# Mutating an antibody Fv against a Clostridia DUF1653 domain-containing protein

Target sequence: MSRRRPKDGEIYTHFKGKQYKVLHIAVNTETEEELVIYEALYDGHGIYARPLEMFLSPVDRRKYPDVLQEYRFELTGYAAPAEPAEEEQPVKEEVPLIIRFLDLESNEEKIKFLQRHRAELNRQFLSAAAESLGYTETGKTVEMQYEGVVNCLRMKIKYETGRLR

Starting Fv, numbered sequentially along each chain: VH: EVQLVESGGGLVQPGGSLRLSCAASGFTSSIQIYHWVRQAPGKGLEWVAYIFSNFDYTSYADSVKGRFTISADTSKNTAYLQMNSLRAEDTAVYYCARHVAIGGPYMLYWGQGTLVTVSS VL: DIQMTQSPSSLSASVGDRVTITCRASQSIRNRLAWYQQKPGKAPKLLIYSASSLASGVPSRFSGSRSGTDFTLTISSLQPEDFATYYCQQIMISPPPGTFGQGTKVEIK

Structure prediction before any mutation:
Amino acid sequence: MSRRRPKDGEIYTHFKGKQYKVLHIAVNTETEEELVIYEALYDGHGIYARPLEMFLSPVDRRKYPDVLQEYRFELTGYAAPAEPAEEEQPVKEEVPLIIRFLDLESNEEKIKFLQRHRAELNRQFLSAAAESLGYTETGKTVEMQYEGVVNCLRMKIKYETGRLR
Amino acid sequence: EVQLVESGGGLVQPGGSLRLSCAASGFTSSIQIYHWVRQAPGKGLEWVAYIFSNFDYTSYADSVKGRFTISADTSKNTAYLQMNSLRAEDTAVYYCARHVAIGGPYMLYWGQGTLVTVSS
Amino acid sequence: DIQMTQSPSSLSASVGDRVTITCRASQSIRNRLAWYQQKPGKAPKLLIYSASSLASGVPSRFSGSRSGTDFTLTISSLQPEDFATYYCQQIMISPPPGTFGQGTKVEIK
């Protein structure tokens, strides 16, 4: 089984024995990589960030041959959740995907939605999605339309985060 | 010059039928989401139905389910409300409204309304 | 279904007064809220969209704000042309369909 993404409120134990609570997964605006944001459950409760791939990575057996834990962080508990990120929840199957997409507020949520539903997207959906973003699409295939819409959303996110600097 | 023009209102007896039309012009969006909203004399606004015509999706208020049918002809930029089994409580000004653009900002443009009177 | 609870149902005010009208959604609607002004015999006129954005051609004395599921329309200095009925509407496309508050009639004192 592949390791799943950490969820807000989950408690992980580091292989050196200390515990951390996952706060969020954030995106690094410079590298576009995902970072797990977590709080130490000891001492001053420091807040740290680590690339998602590193958070999910196995223990380096060359450096730590005697550690029994397989992964650098292993799930060992759960605190009451913070309000979940605005993600699309399972909705009544009668509601068209385009309506669910249009009701999303943030461009980040929209990208996640497109990725989650990639296999269900068609030209009609992608044309409506493009129009909703003010994007004049010229793609001839579903794949080209998809990439165009996703790139449009990425540019909008980059512009939004750049203005914060 | 966006414009929505409602027509088809009038006086009808209980149990009768009427068909309302909403002709749109000047909208640049190819995606057509129409609403019908009604207002009884001296009362507030009540949503009746909508259609996302490009995707053939419709939704109705409980008070009109089974009696009213919303439809649209996207090639004519026109929405319709077929009203059957009319009751006195259906008496209202019926407004057509259309999303100016899809996605957001979610903004409705409104017509001027057409009066439907259901009376013996 | 999302219920929109609007208050007050009516108010009396004088020209120059600051007027505040509130709507509460029964569940999260994000910023998907519109405010309308309606005068007798006329269709509703959009004032505010996306909770706080001023519609084109609407005087700057109108403003909207959001705190969670509580939304506020404010008229900073009431003018004679502002005596009307005001409605909020949740504008999510998905079910439940867009619903309205019951309205607030603003009358001259």
């Amino acid at each position: 089984m592949s390791r799943r993404r950490p969820k807000d409120g989950e408690i992980y134990t580091h292989f050196k024995g200390k515990q951390y609570k996952v706060l969020h997964i954030a995106v690094n605006t410079e590298t576009e990589e995902e970072l797990v944001i977590y709080e130490a459950l000891y001492d001053g409760h420091g807040i740290y960030a680590r690339p998602l791939e590193m958070f999910l990575s196995p223990v380096d057996r060359r450096k730590y041959p005697d550690v029994l834990q397989e992964y650098r962080f292993e799930l060992t508990g759960y605190a009451a959740p913070a309000e979940p990120a605005e993600e699309e929840q399972p909705v009544k199957e009668e509601v068209p995907l385009i309506i669910r997409f249009l009701d999303l507020e943030s461009n980040e949520e929209k990208i996640k939605f497109l990725q989650r539903h990639r296999a269900e997207l068609n030209r009609q959906f992608l044309s409506a999605a493009a129009e909703s973003l003010g994007y004049t699409e010229t793609g001839k295939t579903v794949e080209m339309q998809y990439e165009g819409v996703v790139n449009c959303l990425r540019m909008k996110i980059k512009y939004e985060t750049g203005r914060l600097r | 010059e966006v414009q929505l023009v409602e027509s088809g209102g009038g006086l009808v007896q209980p149990g009768g039928s009427l068909r309302l039309s909403c002709a749109a012009s000047g909208f640049t969006s190819s995606i057509q989401i129409y609403h019908w909203v009604r207002q009884a004399p001296g009362k507030g606004l009540e949503w009746v139905a909508y259609i996302f015509s490009n995707f053939d999706y419709t939704s109705y208020a409980d008070s009109v389910k089974g009696r009213f049918t919303i439809s649209a002809d996207t090639s004519k930029n026109t929405a319709y409300l077929q009203m059957n089994s009319l009751r006195a409580e259906d008496t209202a000004v019926y407004y057509c409204a259309r999303h100016v653009a899809i996605g957001g900002p979610y903004m409705l443009y409104w017509g001027q309304g057409t009066l439907v009177t259901v009376s013996s | 279904d999302i219920q929109m609870t609007q208050s007050p149902s009516s108010l009396s005010a004088s020209v120059g007064d600051r007027v505040t009208i509130t709507c509460r959604a029964s569940q999260s609607i994000r910023n998907r809220l519109a405010w309308y002004q309606q005068k007798p015999g006329k269709a509703p006129k959009l004032l505010i969209y996306s909770a706080s954005s001023l519609a084109s051609g609407v005087p700057s004395r109108f403003s909207g704000s959001r705190s969670g599921t509580d939304f506020t329309l404010t008229i900073s200095s009431l003018q004679p042309e502002d005596f009307a009925t005001y409605y909020c509407q949740q504008i999510m496309i998905s079910p439940p369909p867009g619903t309205f508050g019951q309205g607030t009639k603003v009358e001259i004192k």

Every structure and effect described here was computed by a prediction model, not measured.

## VH F52L, Y57V, Y106T and VL M92R

Predicted affinity decreased with these four mutations, so the starting Fv remained the parent. VH Y106 had hydrogen-bonded to the backbone of target L102, and both it and VH F52 had rested against that leucine. Their smaller replacements lost those contacts, VH V57 no longer reached target V95, and VL R92 only grazed target D103. The pose shifted too. Losing aromatic bulk probably mattered, but no single mutation could be blamed.

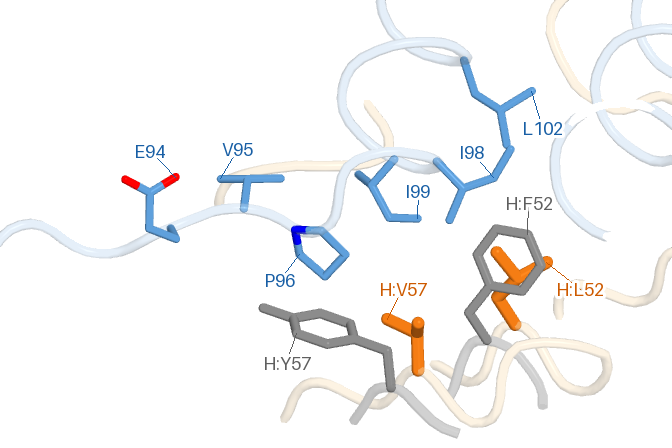
VH Y57V and F52L near target V95, P96, I98, I99 and L102, with old side chains gray, new ones orange and target residues blue. Each close-up shows one of several predicted models, with close polar atoms joined by dashes; only those that persist from model to model count as bonds in the text.

## VH S29L

VH S29L came out ahead in the prediction and became the parent. The serine had hydrogen-bonded to target E131, whereas leucine lay against it, and the backbone of VH I31 gained a hydrogen bond to the same glutamate. The loop may thus have added packing while keeping the acid supplied with polar partners.

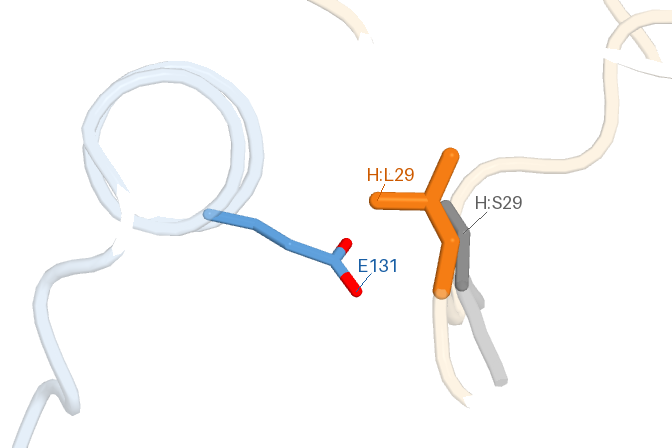
VH S29L beside target E131.

## VL M92L

With VL M92L, predicted affinity was essentially unchanged, and the parent was kept. Leucine touched target D103 as methionine had, consistent with their similar size and hydrophobicity. VL R30 lost its hydrogen bond to the target D103 backbone at no apparent cost.

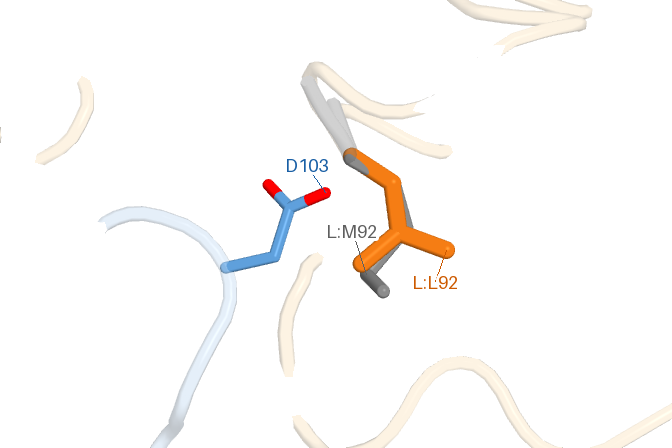
VL M92L beside target D103, with the parent laid onto the new pose.

## VH F55G

VH F55G sharply decreased predicted affinity and was dropped. The phenylalanine had nestled among target I98, Q124, F125 and A128, a largely hydrophobic helical patch where glycine made no lasting contact. Hydrogen bonds from VH I31, VH N54 and VL R30 also disappeared. Uncovering the patch was the likely cause, perhaps compounded by a more flexible loop.

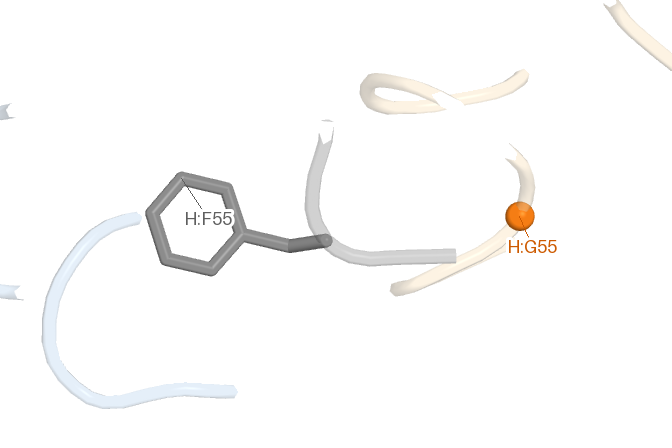
VH F55G, with the parent laid onto the new pose and no target residue near enough to draw.

## VL R32K

The VL R32K mutant finished level with the parent in the prediction and was not adopted. Arginine had hydrogen-bonded to the backbone of target L102, D103 and L104, while lysine simply leaned on D103. VL R30 also lost its salt bridge to target E109. New hydrogen bonds from VH Y106 to target D103 may have compensated.

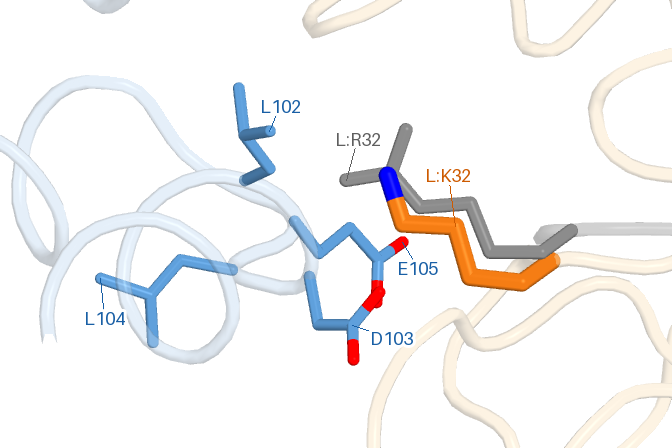
VL R32K alongside target L102, D103, L104 and E105.

## VH F55S, Y57I and VL I93L, S94V

This combination fell far behind in the prediction and was discarded. VH S55 merely brushed target Q124, leaving the rest of the phenylalanine's patch. VH I57 still met target P96 and I99, and both VL positions kept their backbone hydrogen bonds to target D103, although valine could not replace the serine hydroxyl's bond. Given the VH F55G result, the missing ring was the leading suspect.

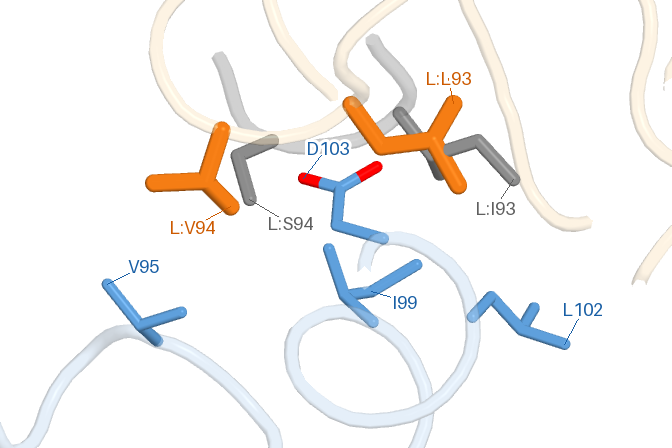
VL I93L and S94V near target V95, I99, L102 and D103.

## VH F55W

Predicted affinity held steady with VH F55W, so phenylalanine stayed. Tryptophan covered the same patch and also reached target P96, while VL R30 lost its bond to the target D103 backbone. Set beside glycine and serine, this suggested that the patch needed a large hydrophobic side chain, with nothing gained from a bigger ring.

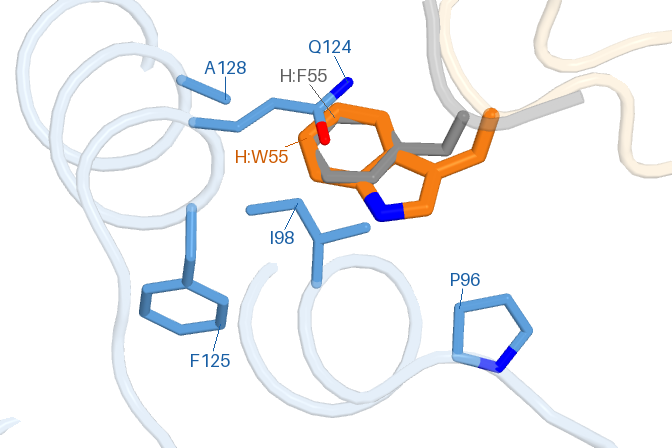
VH F55W among target P96, I98, Q124, F125 and A128.

## VH A101V, I102S, P105S and VL R32K

Together these mutations increased predicted affinity, and all four were carried forward. VH V101 reached target L102, where alanine had made no stable contact. VH S102 exchanged isoleucine's contacts with target L102 and S132 for a hydrogen bond to the target E131 backbone. VH position 105 stayed off the interface, and VL K32 this time bonded to the backbone of target L102 and L104.

The new division of hydrophobic and polar roles in CDR-H3 plausibly outweighed the loss of the VH Y106 hydrogen bond and VL R30 salt bridge, though none of the VH mutations was tested alone.

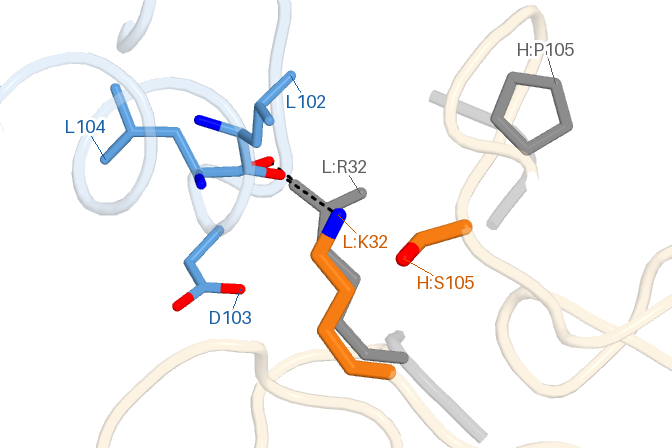
VL R32K and VH P105S with target L102, D103 and L104, the parent laid onto the new pose.

## VH H99N, S102T and VL R30G, I93G

A large decrease in predicted affinity ruled this mutant out. VL R30 had engaged target D103 through E105, and VL I93 had covered target I99, L102 and D103. The glycines gave up all of that. VH T102 lost the bond to the target E131 backbone, while VH position 99 had no steady contact in either form. The pose moved, possibly because the VL side had lost its anchors.

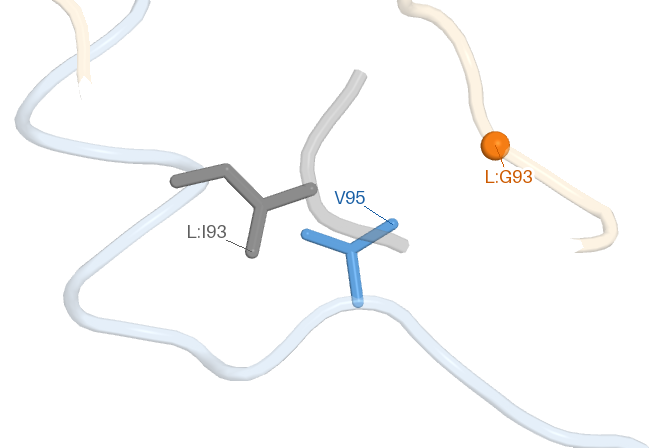
VL I93G near target V95, with the parent laid onto the new pose.

## VH N54G and VL R30T, I93V, S94D

This set came out behind in the prediction, leaving the parent in place. Backbone hydrogen bonds survived from VH G54 to target Q124 and from VL V93 and D94 to target D103. However, VL T30 reached only target E105, and VL V93 fell short of target L102. Shorter side chains may explain the decline, as may placing an aspartate near the acidic target D103.

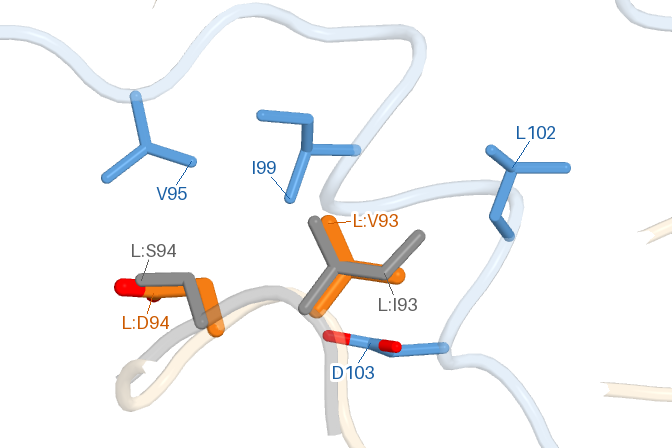
VL I93V and S94D beside target V95, I99, L102 and D103.

## VH L29S, V101A, S102L and VL G98L

Predicted affinity decreased steeply, and none of these mutations was kept. VH S29 regained its hydrogen bond to target E131, but VH I31 and L102 lacked the parent's bonds to that residue. VH A101 traded contact with target L102 for a backbone bond to target S132, and VH F55 slipped off target A128. VL position 98 made no steady contact either way. Undoing parts of the earlier gains probably contributed.

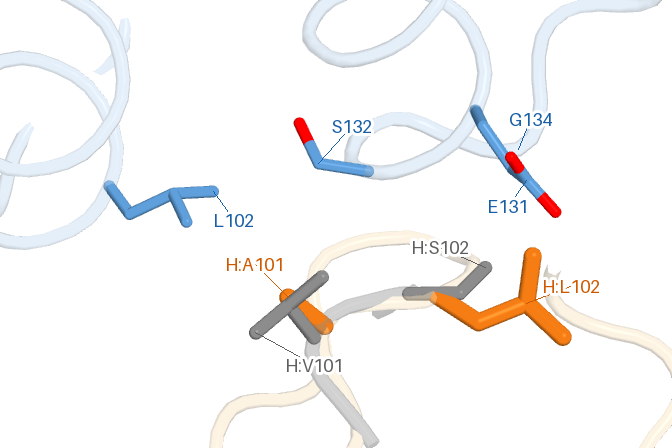
VH V101A and S102L near target L102, E131, S132 and G134.

## VH S30T, I31V, S53V and VL M92L

This mutant moved ahead in the prediction and became the parent. VH T30 and V31 preserved the hydrogen bonds to target E131, with V31 still touching target A128. VH V53, like the serine, had no steady target contact. VL L92 stayed against target D103, while VL I93 lost its packing there. The contacts did not explain the gain.

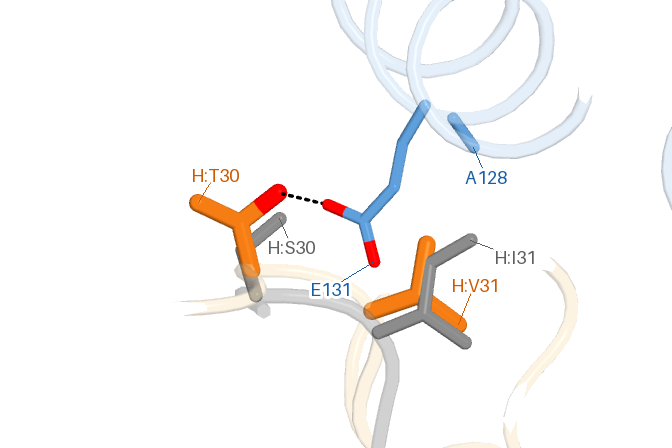
VH I31V and S30T beside target A128 and E131.

## VH F52W, G103P and VL R30Q, S94Y

The prediction put this combination far behind the parent, which was retained. VH W52 kept the contacts with target I98, I99 and L102. VH P103 lay along target S132 through G134 but lost glycine's backbone bond to S132, and VH S102 lost its bond to target E131. VL Q30 no longer pressed against target D103 and L104, and VL Y94 lost the side-chain bond to D103. Proline, rigid and lacking an amide hydrogen, could have disrupted CDR-H3, but its effect was not isolated.

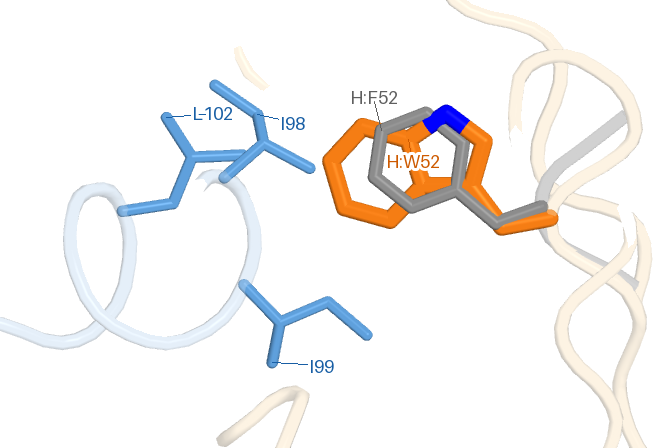
VH F52W next to target I98, I99 and L102.

## VH L29S, V101A, S102I and VL L92M

Restoring these four starting residues greatly decreased predicted affinity, so the parent stood. VH S29 and A101 only skimmed target E131, and VH I102 made no lasting contact. The packing of VH V101 and the hydrogen bonds of VH S102 and G103 were gone. VL M92 still met target D103, so the VH reversions seemed the likelier cause.

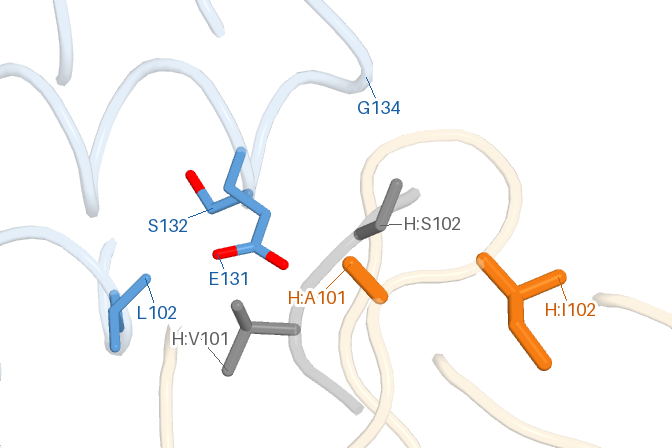
VH V101A and S102I near target L102, E131, S132 and G134.

## The resulting design and the target's preferences

The best design carried VH S29L, S30T, I31V, S53V, A101V, I102S and P105S with VL R32K and M92L. It came out far ahead of the start in the prediction, with a confidently modelled interface.

Final sequence: VH: EVQLVESGGGLVQPGGSLRLSCAASGFTLTVQIYHWVRQAPGKGLEWVAYIFVNFDYTSYADSVKGRFTISADTSKNTAYLQMNSLRAEDTAVYYCARHVVSGGSYMLYWGQGTLVTVSS VL: DIQMTQSPSSLSASVGDRVTITCRASQSIRNKLAWYQQKPGKAPKLLIYSASSLASGVPSRFSGSRSGTDFTLTISSLQPEDFATYYCQQILISPPPGTFGQGTKVEIK

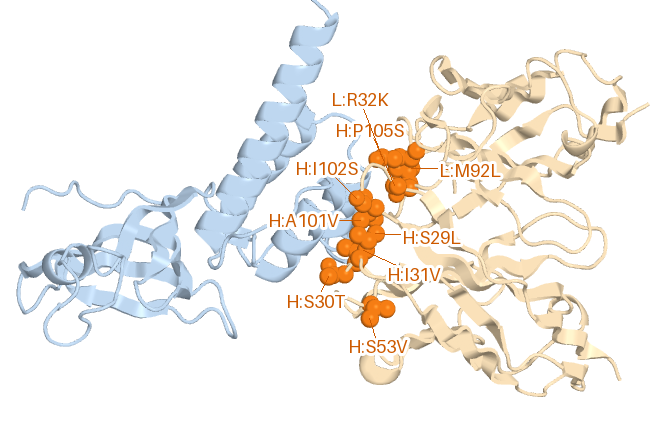
The final complex, with the target pale blue, the Fv pale orange and side chains that differ from the start as orange spheres.

Most clearly, the predictions favored a large aromatic at VH 55, over target I98, F125 and A128. Evidence from combined mutations also supported aromatics at VH 52 and 57, valine at VH 101 and isoleucine at VL 93, covering the hydrophobic residues from target V95 to L102.

Around target E131 and S132, they favored leucine at VH 29, and the best design paired it with small hydroxyl residues at VH 30 and 102 and glycine at VH 103. Along the acidic stretch from target D103 to E105, the preferred arrangement had arginine at VL 30, either arginine or lysine at VL 32, and serine at VL 94.

The main thing to avoid was a small residue at VH 55. Glycines at VL 30 and 93, aspartate at VL 94 and proline at VH 103 also looked unfavorable, though each was modelled only alongside other mutations.